# Mutations in a nanobody designed against bile-acid 7-alpha dehydratase

Target, bile-acid 7-alpha dehydratase from Actinomycetes: MSAPDPVAAPTAAKDLEAIRAVFARRLYVMDTKQWDAYGPCHTEDVVSESWAAGGGAPEVRGREALTAAIRATLDGRVTVTSVHHGHTPLLELTGPDPVTGDPAATGIWAMEDRLWWSVDGREHWLHGWGHYHERYRRVDGRWLIAYRRLERIRVDTGHTDA

Starting nanobody, numbered sequentially rather than by an antibody scheme: QVQLQESGGGLVQAGGSLRLSCAVSGSISSISAEGWYRQAPGKQREFVASIFDDGSTDYRDSVKGRFTISRDNAKNTVYLQMNSLKPEDTAVYYCNAIEVNSYRPFLDESYWGQGTQVTVSS

The predicted pose of the binder on its target:
């Protein structure tokens, strides 16, 4: 008799699936510019470090501030067409957050993104690879992103002649 | 370089109104969004309202329907009209601007004013 895979309690398996879902929702609503749905993917007190595609972005605190920063970048002075993909996650339920007591988790996601935008009749592009480092908390029964950092491995940029 | 200067704070009774102003100067053509944040003593700074390049707005839930952010592009000034003020609105209010370079929009910068005190007495 073999035991099934190391059985996470049924609630643990549902927790991990909910974490995958909120990760996917953030990328989807960001790429489709659903800004009313972007903020709610995050805890009210979310912290985002190095969120910019080129790296080095300063820390942003709070879901509305984060939404404003991402929106200003992707859907402000220029409209940036973005495609973000995340995959092959290392997810771990880590027990209660030491500050809030909420159930908590971590994730490291491989990611790839492509950005396109036009300036003065020329198409510019970015293609990047890296990892999202995230922490999650369950707040009022929902798993939300409480922290994220984009760690770049490589970023290529360029433009086409008009 | 973007410079921000807030004005219009003061003492007001609960139920009253104030209008805050934020004069914006410097690299104005690079600004992609402006906003208002506030910080009460002993608390972290919190979002109040934002306005984007296309004129759309967003608000903290607790101020929705009471506060209105607007921008006068001719005067390079952002306003926060605060109505039906409550003692819990007491804070230092900060203007914020996000500068985005059109050629490298992924390299943004955030600028802040020095703040203006709003005190709401019961």
């Amino acid at each position: 008799m073999s035991a099934p895979d190391p059985v996470a309690a049924p609630t643990a398996a549902k927790d991990l699936e909910a974490i995958r879902a909120v990760f996917a929702r953030r990328l989807y609503v960001m790429d489709t510019k659903q800004w009313d749905a972007y903020g709610p993917c995050h805890t009210e007190d979310v912290v985002s470090e190095s969120w910019a595609a080129g790296g080095g972005a300063p820390e942003v605190r709070g879901r509305e501030a984060l939404t404003a920063a991402i929106r200003a970048t992707l859907d402000g002075r220029v409209t940036v067409t973005s495609v973000h993909h995340g995959h092959t996650p290392l997810l771990e339920l880590t027990g209660p957050d030491p500050v809030t007591g909420d159930p908590a988790a971590t994730g490291i996601w491989a990611m790839e993104d492509r950005l396109w935008w036009s300036v003065d009749g020329r198409e510019h592009w970015l293609h990047g690879w890296g990892h999202y480092h995230e922490r999650y908390r369950r707040v009022d029964g929902r798993w939300l992103i409480a922290y994220r950092r984009l760690e770049r491995i490589r970023v290529d940029t360029g433009h086409t002649d008009a | 370089q973007v410079q921000l200067q807030e004005s219009g704070g003061g003492l007001v009774q609960a139920g009253g109104s104030l209008r805050l102003s934020c004069a914006v100067s410097g690299s104005i053509s690079s600004i992609s969004a402006e906003g208002w944040y506030r910080q009460a003593p002993g608390k972290q700074r919190e979002f109040v309202a934002s306005i984007f390049d296309d004129g759309s707005t967003d608000y903290r839930d607790s101020v929705k329907g009471r506060f209105t952010i607007s921008r006068d592009n001719a005067k390079n000034t952002v306003y926060l009209q605060m109505n039906s003020l409550k003692p819990e609105d007491t804070a230092v209010y900060y203007c914020n601007a996000i500068e985005v370079n059109s050629y490298r929009p992924f390299l943004d910068e955030s600028y802040w004013g020095q703040g203006t005190q709003v005190t709401v007495s019961s």

All structures, and all judgements of whether a mutation strengthens, weakens or maintains binding, are computed rather than measured.

## Trial 1

Asp53Glu in CDR2 accompanies Ile98Asn and Ser102Asn in CDR3. Asp53 grazes target Gly76 and Arg77, Ile98 rests on target Ala68, Ala69 and Ala72, and Ser102 hydrogen-bonds to target Arg77 and Trp117. The predicted effect is strongly negative, so the starting design remains the current lead. No reliable binding pose emerges, and no single mutation can be blamed.

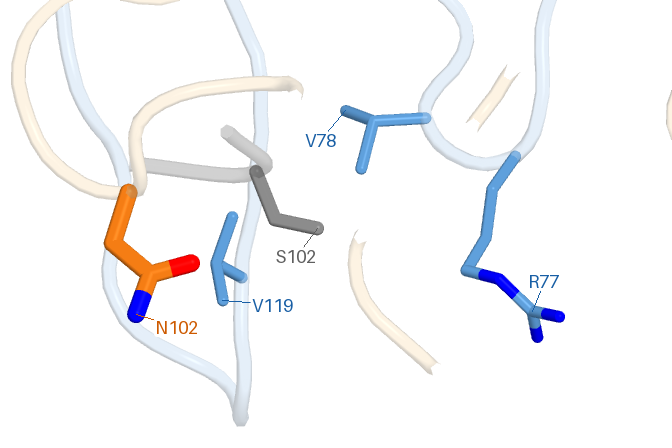
Ser102Asn, with the old side chain gray, the new one orange, and target Arg77, Val78 and Val119 blue. Only one of the repeated predictions is pictured each time, with dashes for its possible hydrogen bonds; only those that persist from model to model count as bonds in the text.

## Trial 2

Asp54Lys reverses a CDR2 charge that only brushes target Arg71. This is expected to enhance affinity greatly, and the variant becomes the current lead. Lys54 forms a salt bridge with target Asp75 and a hydrogen bond with target Thr79, probably replacing an unfavorable proximity of two acids with an attraction.

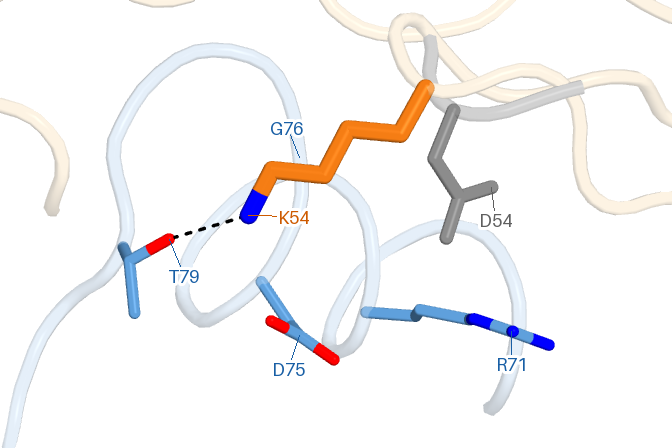
Asp54Lys with target Arg71, Asp75, Gly76 and Thr79.

## Trial 3

Lys54Thr replaces the lysine bonded to target Asp75 and Thr79. The modelled interface deteriorates sharply. Threonine only skims target Asp75 and Gly76, suggesting that this position needs lysine's reach and charge.

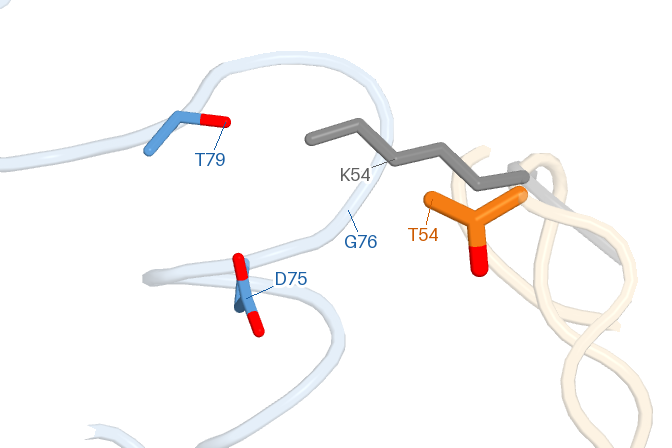
Lys54Thr with target Asp75, Gly76 and Thr79.

## Trial 4

Ser50Asp in CDR2 joins Tyr103Ile and Leu107Pro in CDR3. Tyr103 lies against target Val119 and His124 and hydrogen-bonds to target Asp120, while the other two make marginal contact. The combination is expected to reduce affinity greatly. Pro107 meets target Thr73, but Ile103 keeps none of tyrosine's firm contacts, a plausible contributor to the loss.

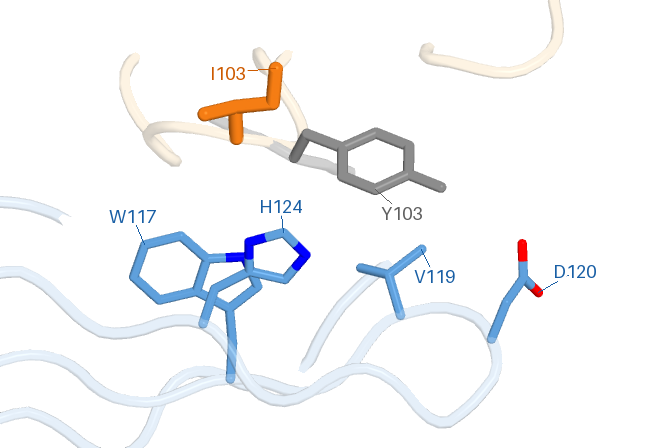
Tyr103Ile with target Trp117, Val119, Asp120 and His124.

## Trial 5

Ser32Phe in CDR1 is combined with Ser102Asn and Leu107Phe. Ser32 hydrogen-bonds to the target backbone at Ala72 and Arg77, Ser102 bonds to target Arg77 and Trp117, and Leu107 grazes target Ala53 and Gly55. A large negative effect is predicted. The nanobody can no longer be placed reliably, possibly because Phe32 crowds the target backbone.

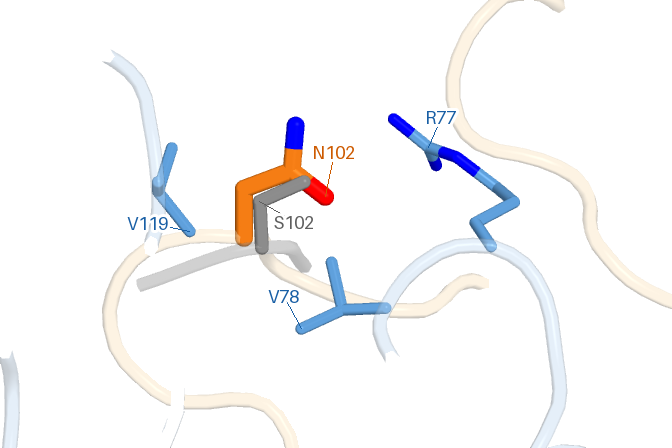
Ser102Asn with target Arg77, Val78 and Val119.

## Trial 6

Ser32Leu alone removes the hydroxyl bonded to the backbone of target Ala72 and Arg77. Predicted affinity falls steeply. Again no dependable pose results, suggesting that this site requires a small hydrogen-bonding side chain.

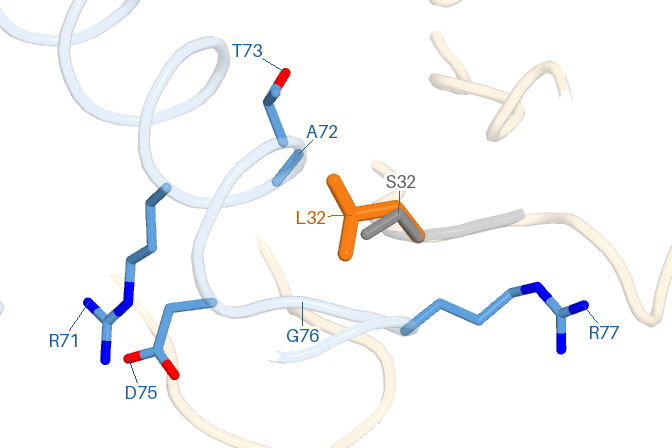
Ser32Leu, overlaid on the earlier design's pose, with target Ala72, Thr73, Gly76 and Arg77.

## Trial 7

Lys54Val and Ile98Leu alter the partners of target Asp75 and Ala72, respectively. The modelled interface deteriorates severely. The nanobody shifts, Leu98 adds contact with target Trp51, and Val54 finds no stable partner. Losing the salt bridge probably contributes, as in trial 3.

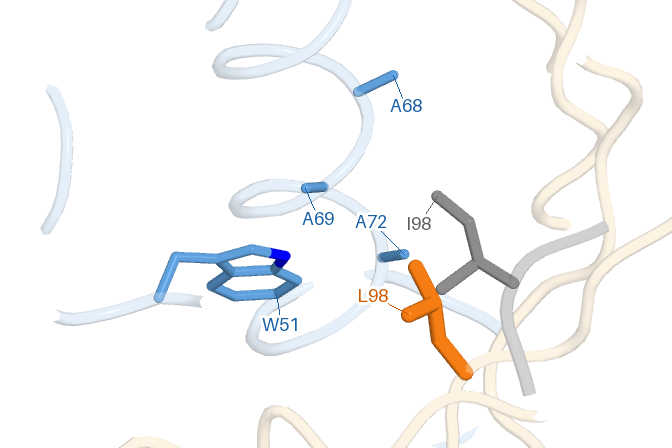
Ile98Leu with target Trp51, Ala68, Ala69 and Ala72.

## Trial 8

Arg104Lys and Pro105Glu change neighbors in CDR3. Arg104 has no consistent contact, whereas Pro105 sits against target Val80 and Trp117. The predicted effect is negative. Glu105 merely brushes target Leu126, and binder Lys54 loses its salt bridge, so the disturbance may extend beyond CDR3.

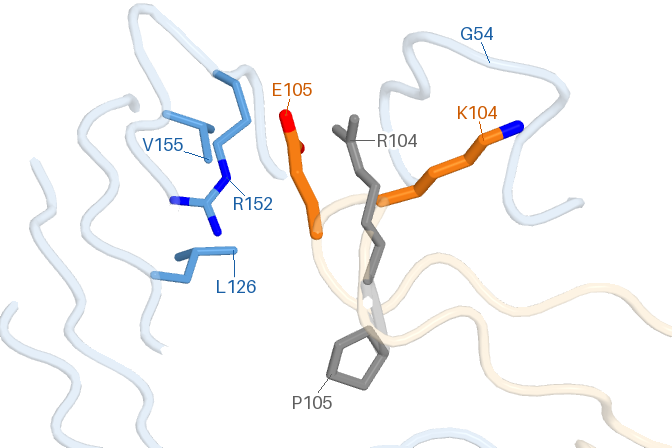
Pro105Glu and Arg104Lys, with the old binder overlaid on the new pose, near target Gly54, Leu126, Arg152 and Val155.

## Trial 9

Ser56Gly in CDR2 is paired with Phe106Leu in CDR3. Ser56 hydrogen-bonds to target Arg71, and Phe106 contacts target Trp117 and Leu126. The pair is expected to reduce affinity. Leu106 finds nonpolar contacts at target Ala53, Leu115 and Leu126, but Gly56 loses the hydrogen bond, which may account for part of the decline.

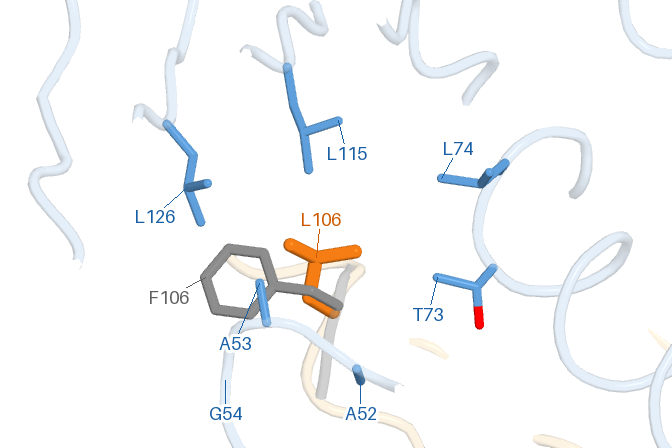
Phe106Leu with target Ala53, Leu115 and Leu126.

## Trial 10

Tyr103Asn shortens the side chain that spans target Val119, Asp120 and His124. The modelled interface deteriorates. Asn103 only skims target Trp117 and His124, so a short polar group apparently cannot replace the ring and its hydroxyl.

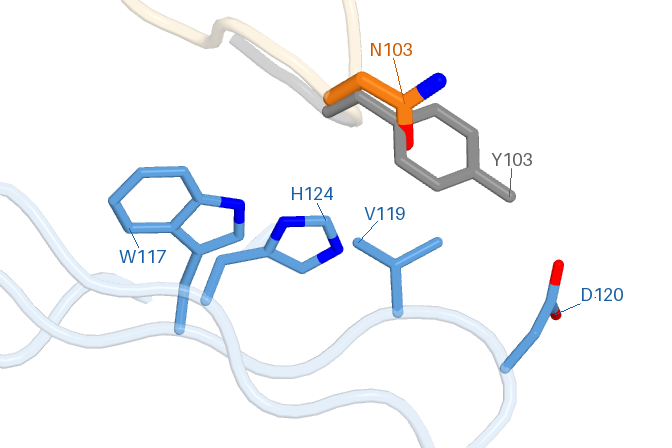
Tyr103Asn with target Trp117, Val119, Asp120 and His124.

## Trial 11

Ser32Ile, Ile98Thr and Val100Leu converge on target Ala72, which Ser32 hydrogen-bonds to, Ile98 rests on and Val100 of CDR3 grazes. The predicted effect is strongly negative. No credible pose is found, as with both earlier bulky replacements of Ser32, although the other mutations may contribute.

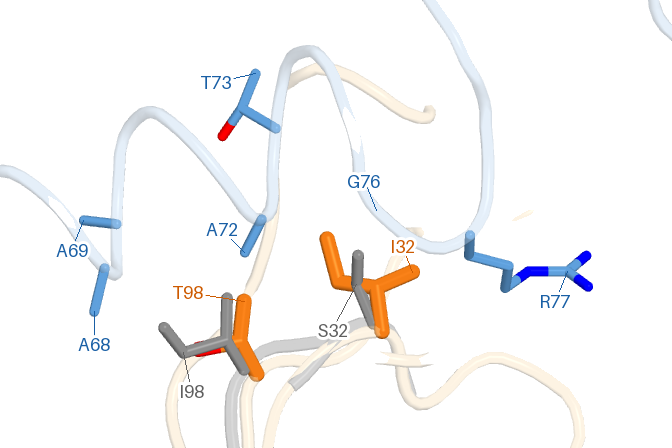
Ser32Ile and Ile98Thr, overlaid on the earlier design's pose, with target Ala68, Ala69, Ala72 and Arg77.

## Trial 12

Asp108Val and Ser110Phe lie late in CDR3, where Asp108 scarcely reaches target Thr73 and Ser110 has no stable partner. The modelled interface improves, and both enter the current lead. Val108 contacts target Trp51 and Thr73, while Phe110 covers target Trp51, Pro58 and Val60. Together they probably bury a largely nonpolar patch that the polar residues left unused.

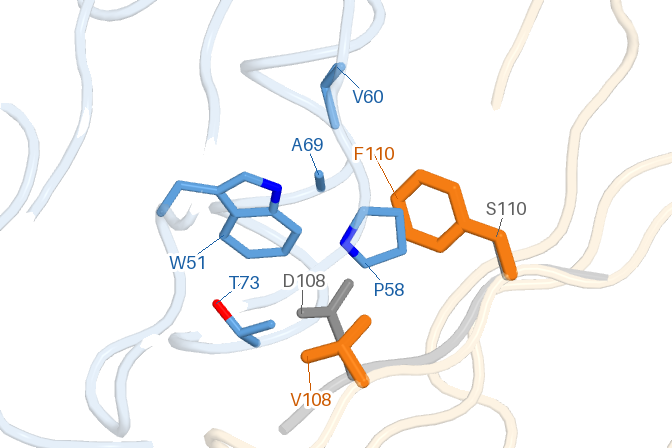
Asp108Val and Ser110Phe with target Trp51, Pro58, Val60 and Thr73.

## Trial 13

Phe106Tyr adds a hydroxyl to a ring now lying against target Ala53, Gly54, Trp117, Leu126 and Thr157. Predicted affinity is essentially unchanged, and the current lead is kept. Tyrosine contacts the same residues, and its hydroxyl appears to add little.

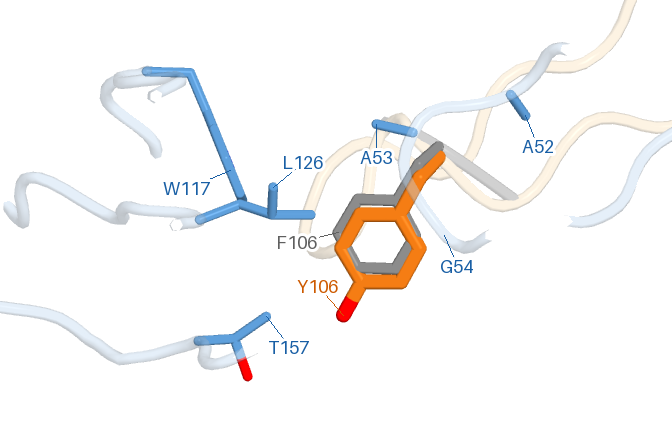
Phe106Tyr with target Ala53, Gly54, Trp117, Leu126 and Thr157.

## Trial 14

Phe52Leu in CDR2 accompanies Lys54His and Phe106Ser. Phe52 rests on target Ala68 and Arg71, Lys54 pairs with target Asp75, and Phe106 fills the site beside target Trp117. These mutations are expected to reduce affinity. Leu52 retains only target Arg71, Ser106 only target Ala53, and His54 trades the salt bridge for a hydrogen bond to the backbone of target Asp75. Lost packing and charge pairing may both matter.

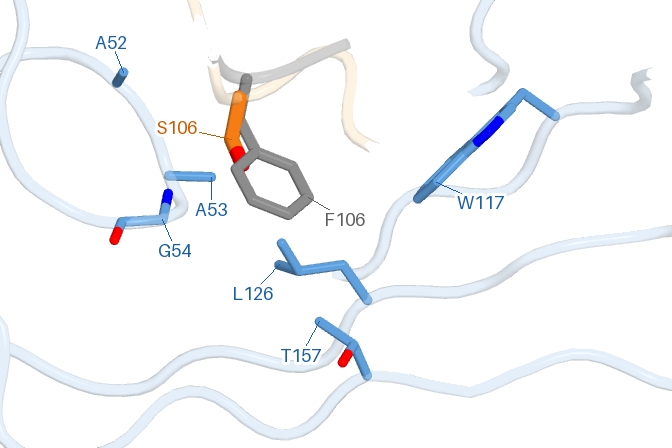
Phe106Ser with target Ala53, Trp117, Leu126 and Thr157.

## Trial 15

Ser50Ile and Asp58Met in CDR2 are combined with Pro105Gln. Ser50 and Asp58 lightly touch target Ala68 and Glu64, respectively, and Pro105 contacts target Val80 and Trp117. The predicted effect is positive, and all three join the current lead. Ile50 and Met58 settle on target Ala68, with Met58 also reaching target Thr67. Gln105 meets target Thr157 and makes a main-chain hydrogen bond with target Gly54. Better coverage of the helix and removal of an acid near target Glu64 may help, but the contributions cannot be separated.

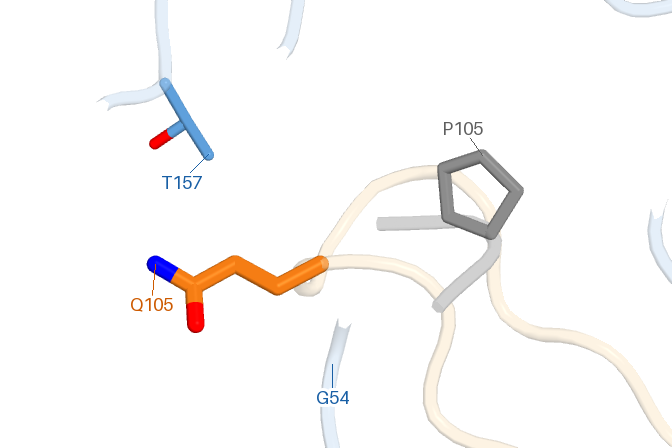
Pro105Gln, with the old binder overlaid on the new pose, near target Gly54 and Thr157.

## Trial 16

Phe106Ile replaces a ring that now contacts target Thr73, Val80, Leu115 and Trp117. The predicted effect is neutral, leaving the current lead in place. Ile106 keeps target Val80 and Trp117 and bonds through its backbone to target Gly54, suggesting that aromaticity is dispensable here.

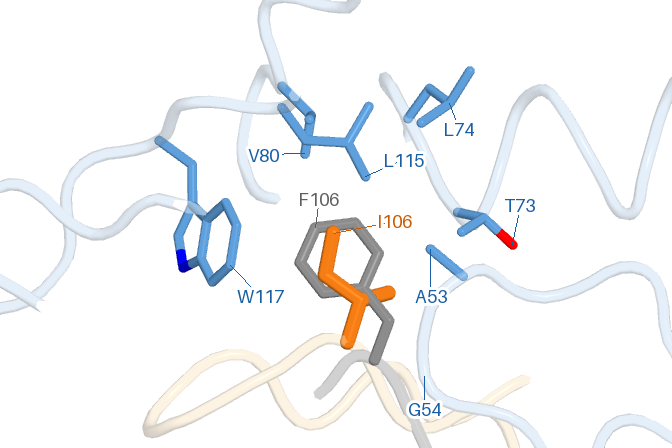
Phe106Ile with target Gly54, Thr73, Val80, Leu115 and Trp117.

## Trial 17

Ala33Tyr enlarges a CDR1 residue in slight contact with target Ala72. The modelled interface deteriorates sharply. Tyr33 gains packing against target Ala68 and Ala72, but binder Ser32 loses its bond to target Arg77, and framework Phe47 loses its packing on target Ala65 and Ala68. The ring probably wedges its neighbors away from the target.

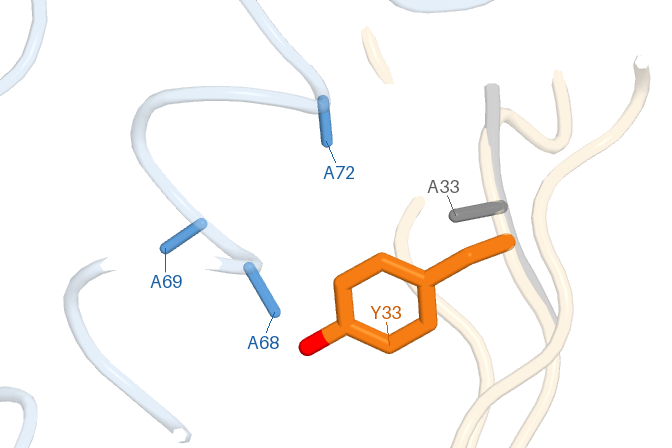
Ala33Tyr with target Ala68, Ala69 and Ala72.

## Final design and target preferences

The best design comes from trial 15 and carries Ser50Ile, Asp54Lys, Asp58Met, Pro105Gln, Asp108Val and Ser110Phe. Its interface is modelled with confidence, and its predicted affinity far exceeds that of the starting nanobody.

Final sequence: QVQLQESGGGLVQAGGSLRLSCAVSGSISSISAEGWYRQAPGKQREFVAIIFDKGSTMYRDSVKGRFTISRDNAKNTVYLQMNSLKPEDTAVYYCNAIEVNSYRQFLVEFYWGQGTQVTVSS

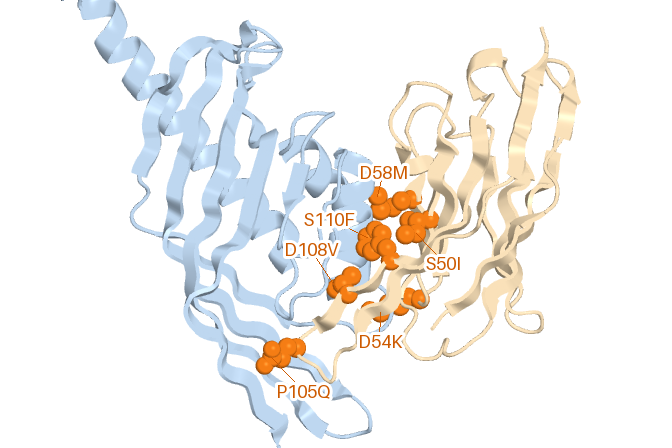
The final complex, with the target pale blue, the binder pale orange and side chains that differ from the start as orange spheres.

The predictions favor three anchors on the binder: a small hydroxyl at 32 for the target backbone, a long positive side chain at 54 for target Asp75, and tyrosine at 103 for target Val119, Asp120 and His124. From combined mutations, they also favor nonpolar side chains at 50 and 58 over the target helix around Ala68, and at 108 and 110 around target Trp51. Binder position 106 accepts tyrosine or isoleucine in place of phenylalanine. The predictions disfavor bulk at 32 or 33, a short or acidic residue at 54, and loss of the tyrosine at 103.